# Mutating a minibinder against a Sphingomonas flavodoxin-like protein

The target is a flavodoxin-like fold domain-containing protein from Sphingomonas.

Target sequence: MLNVTPGDLHHLIVLGHPAPNSFNHAVASAYADSIRQCGQSPTIRDLYAIGFDPLLRAAERAEAADFRLSPDVEWELELVRTARVITLVYPIWFGMPPAIITGYVDRVLGAGLSATAIRHNKPHEMLENKDFVLVTTSGSTLPWLAERGQWEGMREAFDSYLETIFSFASVEHEHLDSIVTPLAQDYAAQCLGRVADRARLVCSRVLSRAHQQQKIDKLRKGT

Starting binder sequence: SRMSLFEYLMSQGLSIDEALKKANEVQKAVRKAEGGEDDDENYVDFEDPRFNLTPEEHEKLLA

All structures and binding outcomes here are computed predictions, not measurements.

## F6L, Y43E, F46P and E47M

I'd call this combination a heavy loser for predicted binding. In the starting binder, F6 rests on target A26 and L192, Y43 on target P182, L183 and A184, F46 on target F23 and A26, and E47 on target S22. The variant has no reliable placement. Stripping out aromatic rings is a plausible cause, though no single mutation can be blamed. The start remains the working design.

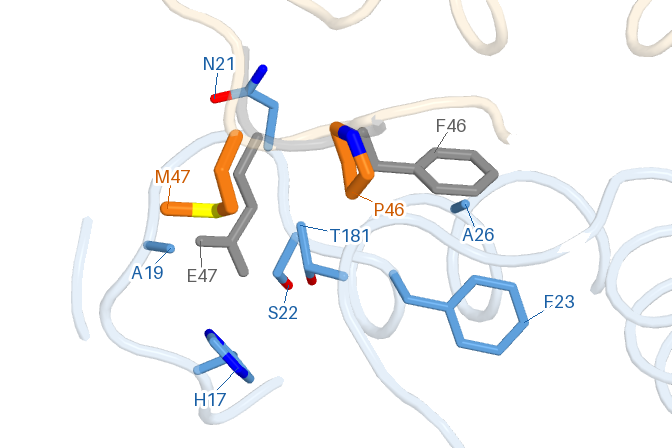
F46P and E47M overlaid on the earlier pose near target S22, F23 and A26, with old side chains gray, new ones orange and target residues blue. These views use one predicted model apiece and draw its polar contacts as dashes; the discussion ignores those that don't recur across predictions.

## E7R, D17L, D45T and N52E

Binding-wise, this variant is predicted to be severely impaired. Binder N52 originally leans on target N21, while E7, D17 and D45 only graze the target. Every mutation alters charge, which may matter, but the variant has no dependable pose to show how.

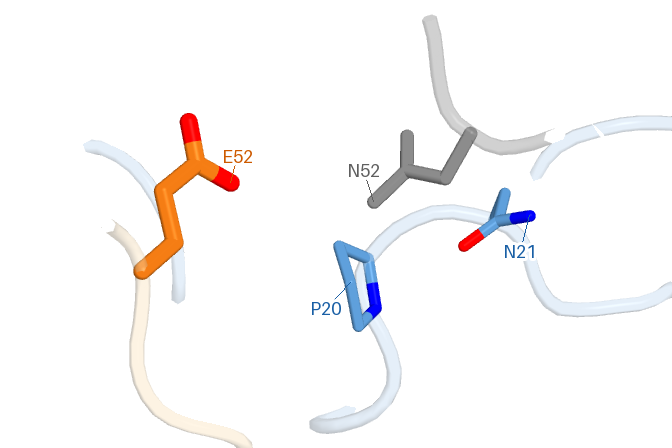
N52E overlaid on the earlier pose, beside target P20 and N21.

## F6I and F46V

With F6I and F46V, the binder is expected to bind far worse. Both phenylalanines meet the target around A26, and without them no convincing complex emerges. The replacements are still hydrophobic, so at least one site probably needs the reach or flat face of a ring.

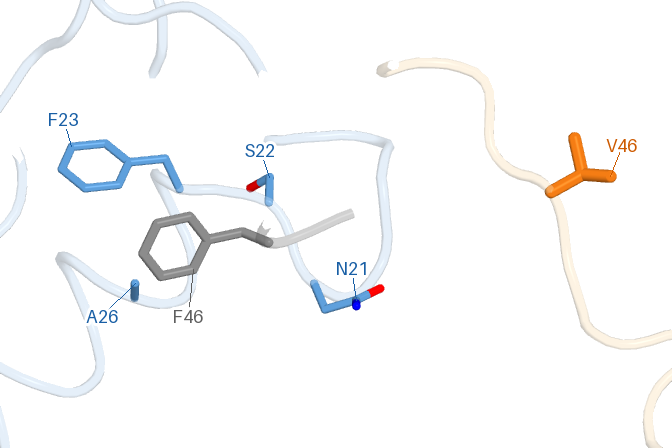
F46V overlaid on the earlier pose, with target N21, S22, F23 and A26.

## F6K and L20F

I'd call this pair a big loser for modelled binding. F6, on the binder's first helix, and L20, on its second, share target L192, and L20 also covers target A188 and A189. The variant cannot be placed with confidence. Lysine may bring charge into a greasy patch, and phenylalanine may crowd it.

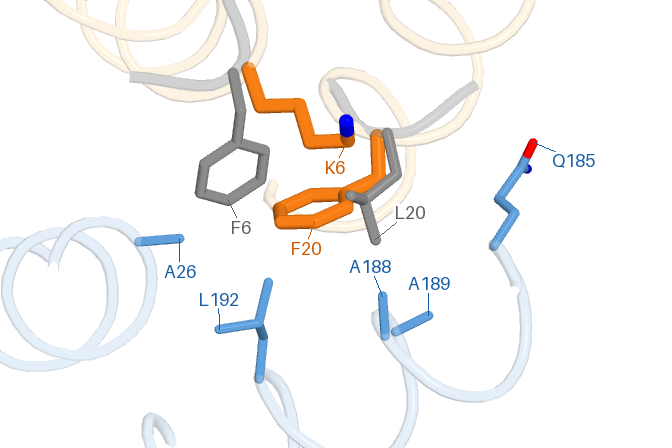
L20F and F6K overlaid on the earlier pose, with target A26, A188, A189 and L192.

## K21E

Binding-wise, the K21E variant is predicted to be improved. This second-helix position only brushes target Q185, as either lysine or glutamate. Elsewhere, binder S4 gains packing against target N21, and binder F46 against target S22. The charge reversal may help indirectly, since its own contacts don't explain the gain. K21E enters the working design.

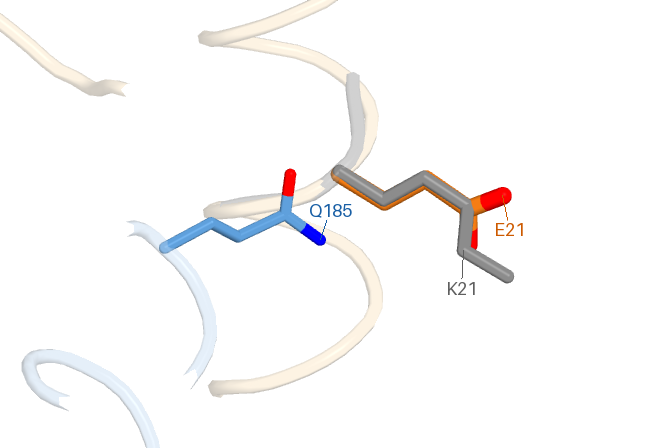
K21E beside target Q185.

## E47F

If E47F is made, the binder is predicted to bind worse. The loop glutamate lies against target S22, and the ring extends that contact to target H17, A19 and T181. However, neighbouring binder F46 loses its packing on target L183 and A188. The new contacts may come at the expense of more useful ones, and E47 stays.

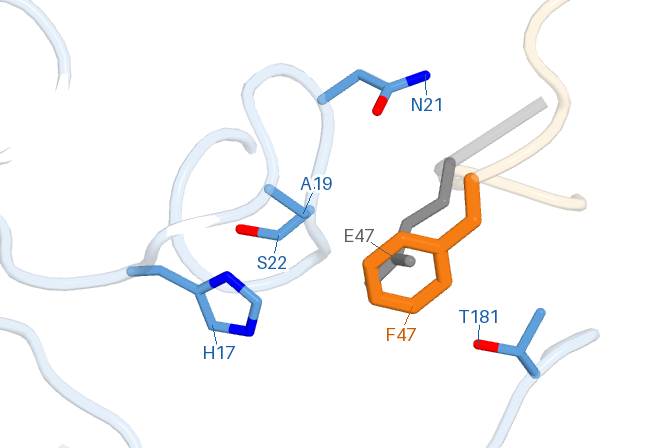
E47F among target H17, A19, S22 and T181.

## I16H and N24I

I'd call I16H with N24I a major loss for predicted binding. On the binder's second helix, I16 sits against target L192 and N24 hydrogen-bonds to target Q185. The variant has no trustworthy pose. Either mismatch could be responsible: histidine puts polarity against a leucine, and an isoleucine side chain cannot hydrogen-bond.

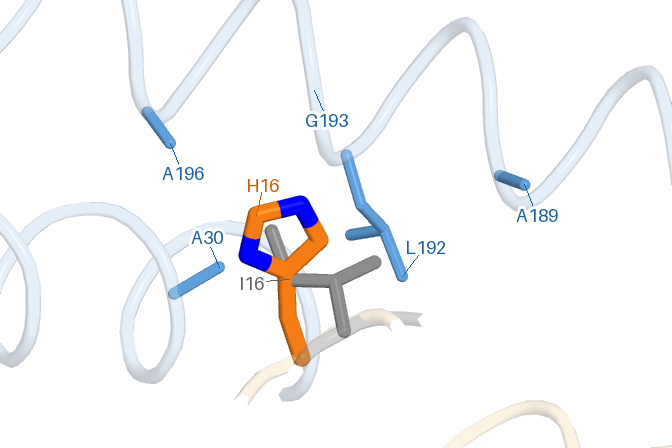
I16H with target A30, A189, L192 and A196.

## E7L and D48N

Binding-wise, this variant is computed to be badly impaired. In the working design, first-helix E7 rests on target H25, while loop residue D48 skims target N21. Both acids become neutral, and the binder's placement turns uncertain. The earlier variant containing E7R also fares poorly, but neither isolates that position.

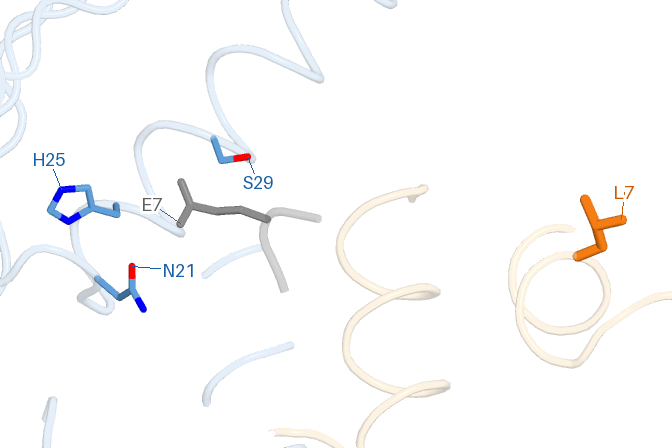
E7L overlaid on the earlier pose, near target N21, H25 and S29.

## L14M, E21K, E37D and H58N

With these mutations, the binder is expected to bind much worse. Binder L14, E37 and H58 have no lasting contact with the target, and E21K undoes the earlier gain. Yet the starting design docks with K21, so the contacts don't explain why this variant lacks a reliable pose.

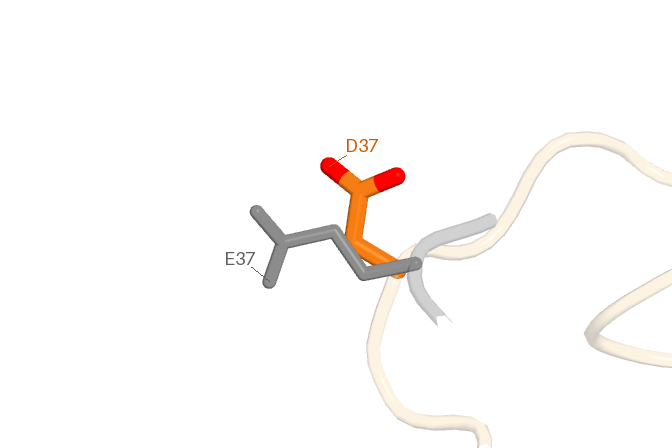
E37D, with no target residue close enough to draw.

## M3N, E21L, Y43L and E47N

I'd call this set a substantial loser for predicted binding. Binder M3 and E21 are peripheral, E47 meets target S22, and Y43 lies along the target loop from P182 to A184. No clear binding arrangement survives. Aromatic rings often pair well with proline, so losing the tyrosine is one suspect among several.

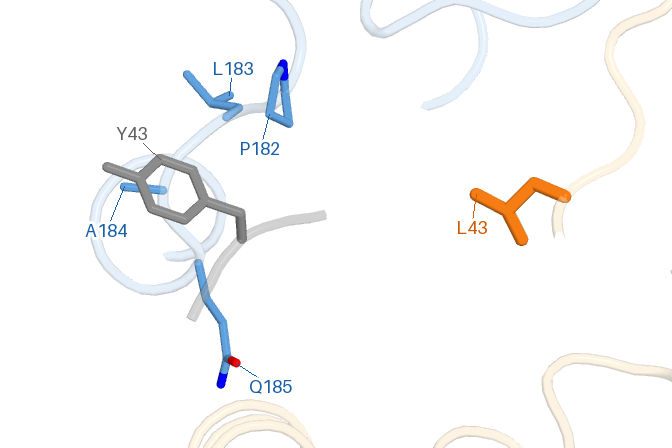
Y43L overlaid on the earlier pose, along target P182 to Q185.

## A23M and A63Q

Binding-wise, this variant is improved in the predictions. Neither binder position, 23 in the second helix or 63 at the chain's end, steadily touches the target before or after. Binder S4 gains a backbone hydrogen bond to target N21, while binder E7, F46 and N52 lose packing on target H25, L183 and N21, respectively. These mixed shifts leave the gain unexplained. Both mutations join the working design.

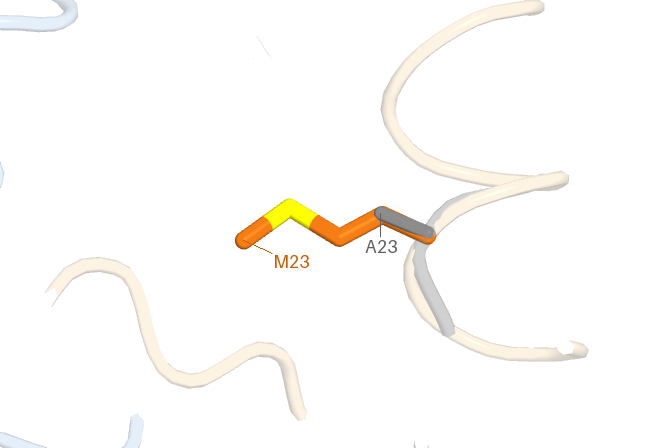
A23M, with no target residue near enough to show.

## S4G, Q12K, R50K and H58Y

If these mutations are made, the binder is predicted to bind better. Only binder position 4, in a loop, is in steady contact: glycine gives up serine's packing on target N21 but keeps the backbone hydrogen bond. Its flexibility might make that bond easier to form, though the other mutations could equally deserve credit. All four are carried forward.

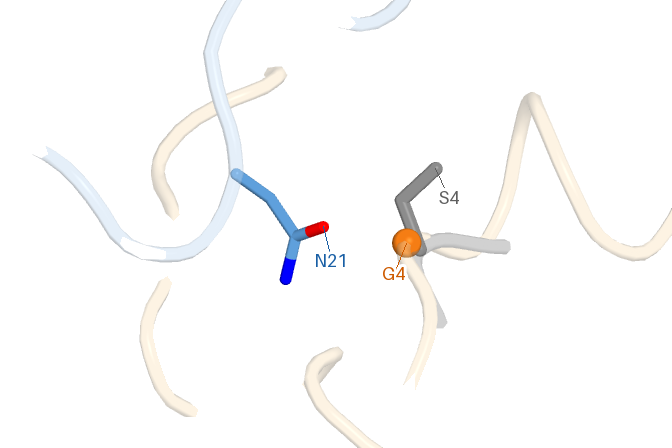
S4G beside target N21.

## Y43M, V44M, D45I and E47I

I'd call this loop rewrite a loser for modelled binding. M43 keeps the tyrosine's partners, and M44 keeps the backbone bond to target L183 while adding packing on target Q185. Binder I45 settles on target T181 and P182, and I47 reaches target A19.

Binder I16 and F46 gain contacts too, but binder G4 and N52 lose their hydrogen bonds to target N21. Extra greasy contact may not repay that loss, and the working design stands.

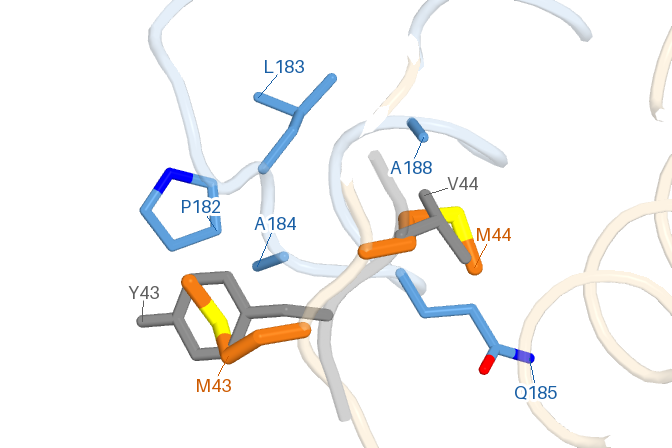
Y43M and V44M with target P182 to Q185 and A188.

## L20V

Binding-wise, the L20V variant is predicted to be about unchanged. The shorter side chain keeps target A189, loses A188 and L192, and picks up Q185. Meanwhile binder F6 reaches target A30, binder N24 presses against target Q185, and binder F46 forms a backbone hydrogen bond with target S22. These adjustments may offset the lost packing. The working design keeps L20.

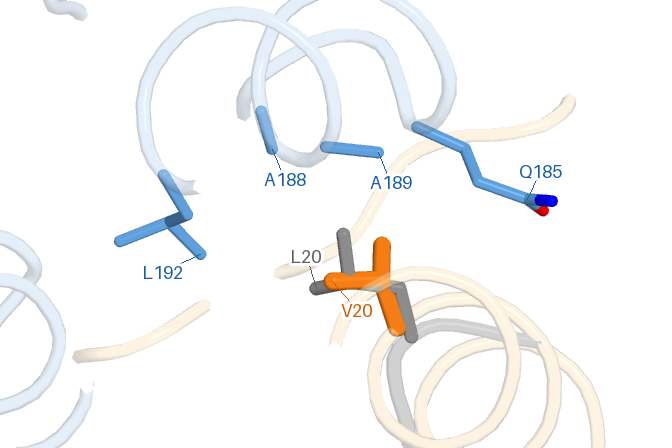
L20V with target Q185, A188, A189 and L192.

## M3K, L20T, V44Q and D45L

With this set, the binder is expected to bind far worse. Binder M3 and D45 hardly reach the target, whereas L20 covers a hydrophobic patch and V44 pairs with the backbone of target L183. The variant finds no dependable pose. Threonine is close in size to the tolerated valine at position 20, so polarity may hurt there, though the other mutations cloud the comparison.

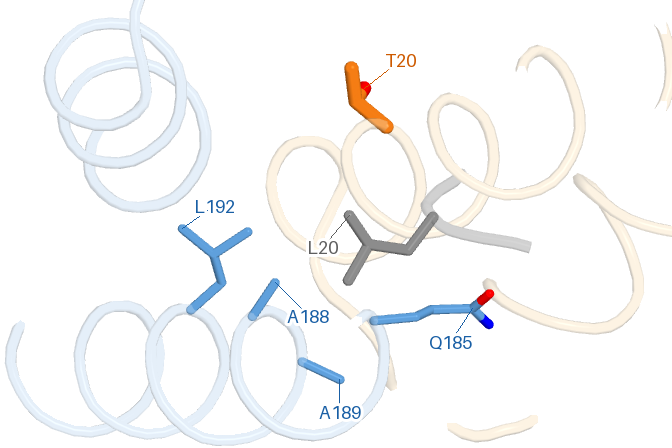
L20T overlaid on the earlier pose, with target Q185, A188, A189 and L192.

## L20Y and N42L

I'd call L20Y with N42L a severe loss for predicted binding. Binder L20 fits against the target helix at A188, A189 and L192, and binder N42 shares a backbone hydrogen bond with target Q185. As in the variant containing L20F, placement becomes unreliable. A ring may be too bulky at position 20, although neither is tested alone.

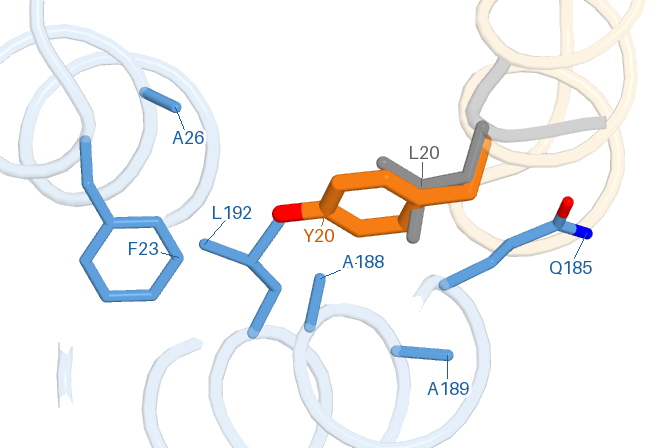
L20Y overlaid on the earlier pose, near target F23, A26, A188 and L192.

## N42Q and V44S

Binding-wise, this variant is predicted to be greatly impaired. Both loop positions keep their backbone bonds, to target Q185 and L183 respectively. Binder Q42 and L20 now press on target Q185, while binder N24 loses its hydrogen bond to it. That loss may contribute, as may giving up valine, which favors an extended backbone. Neither mutation is kept.

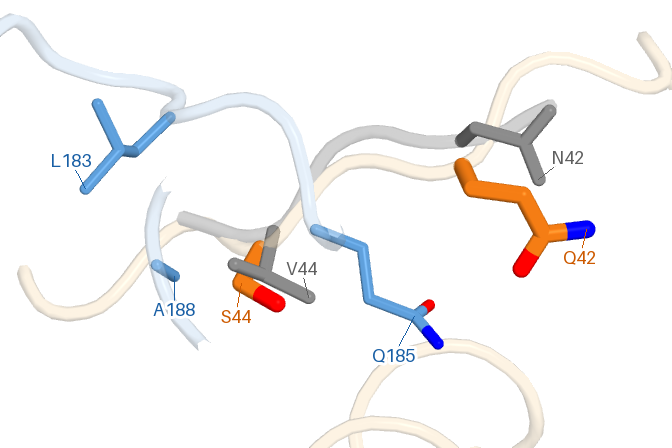
N42Q and V44S with target L183, Q185 and A188.

## The best design overall

The best design carries S4G, Q12K, K21E, A23M, R50K, H58Y and A63Q. It is predicted to bind far better than the start, with a confidently modelled interface.

Final sequence: SRMGLFEYLMSKGLSIDEALEKMNEVQKAVRKAEGGEDDDENYVDFEDPKFNLTPEEYEKLLQ

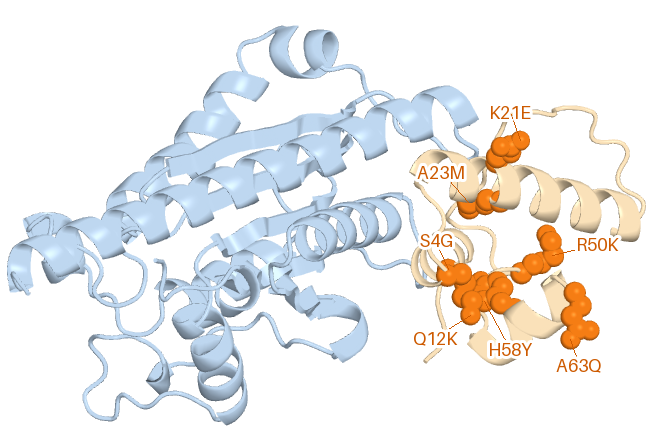
The final complex, with the target pale blue, the binder pale orange and side chains that differ from the start as orange spheres.

## What this target wants from a binder

The predictions favor a hydrophobic center, with binder F6, I16 and L20 around target L192, and binder F46 against target S22, F23, A26 and A188. They point to aromatic rings at positions 6 and 46 and a modest aliphatic side chain at 20, where leucine and valine fare alike. Beside this center, binder E7 and M10 rest on the target helix from H25 to D33.

The favored designs also keep their hydrogen bonds. Binder N42 and V44 pair with the backbone of target Q185 and L183, with Y43 lying along that stretch. Binder N24 bonds to target Q185, and binder G4 and N52 to target N21.

The predictions discourage polar or charged residues in the center, rings at position 20, and added hydrophobic contact at position 47 that disturbs existing interactions, though much of this is inferred from combined mutations. The predicted gains all come from changes at the edge of the interface or away from it, with the central side chains left in place.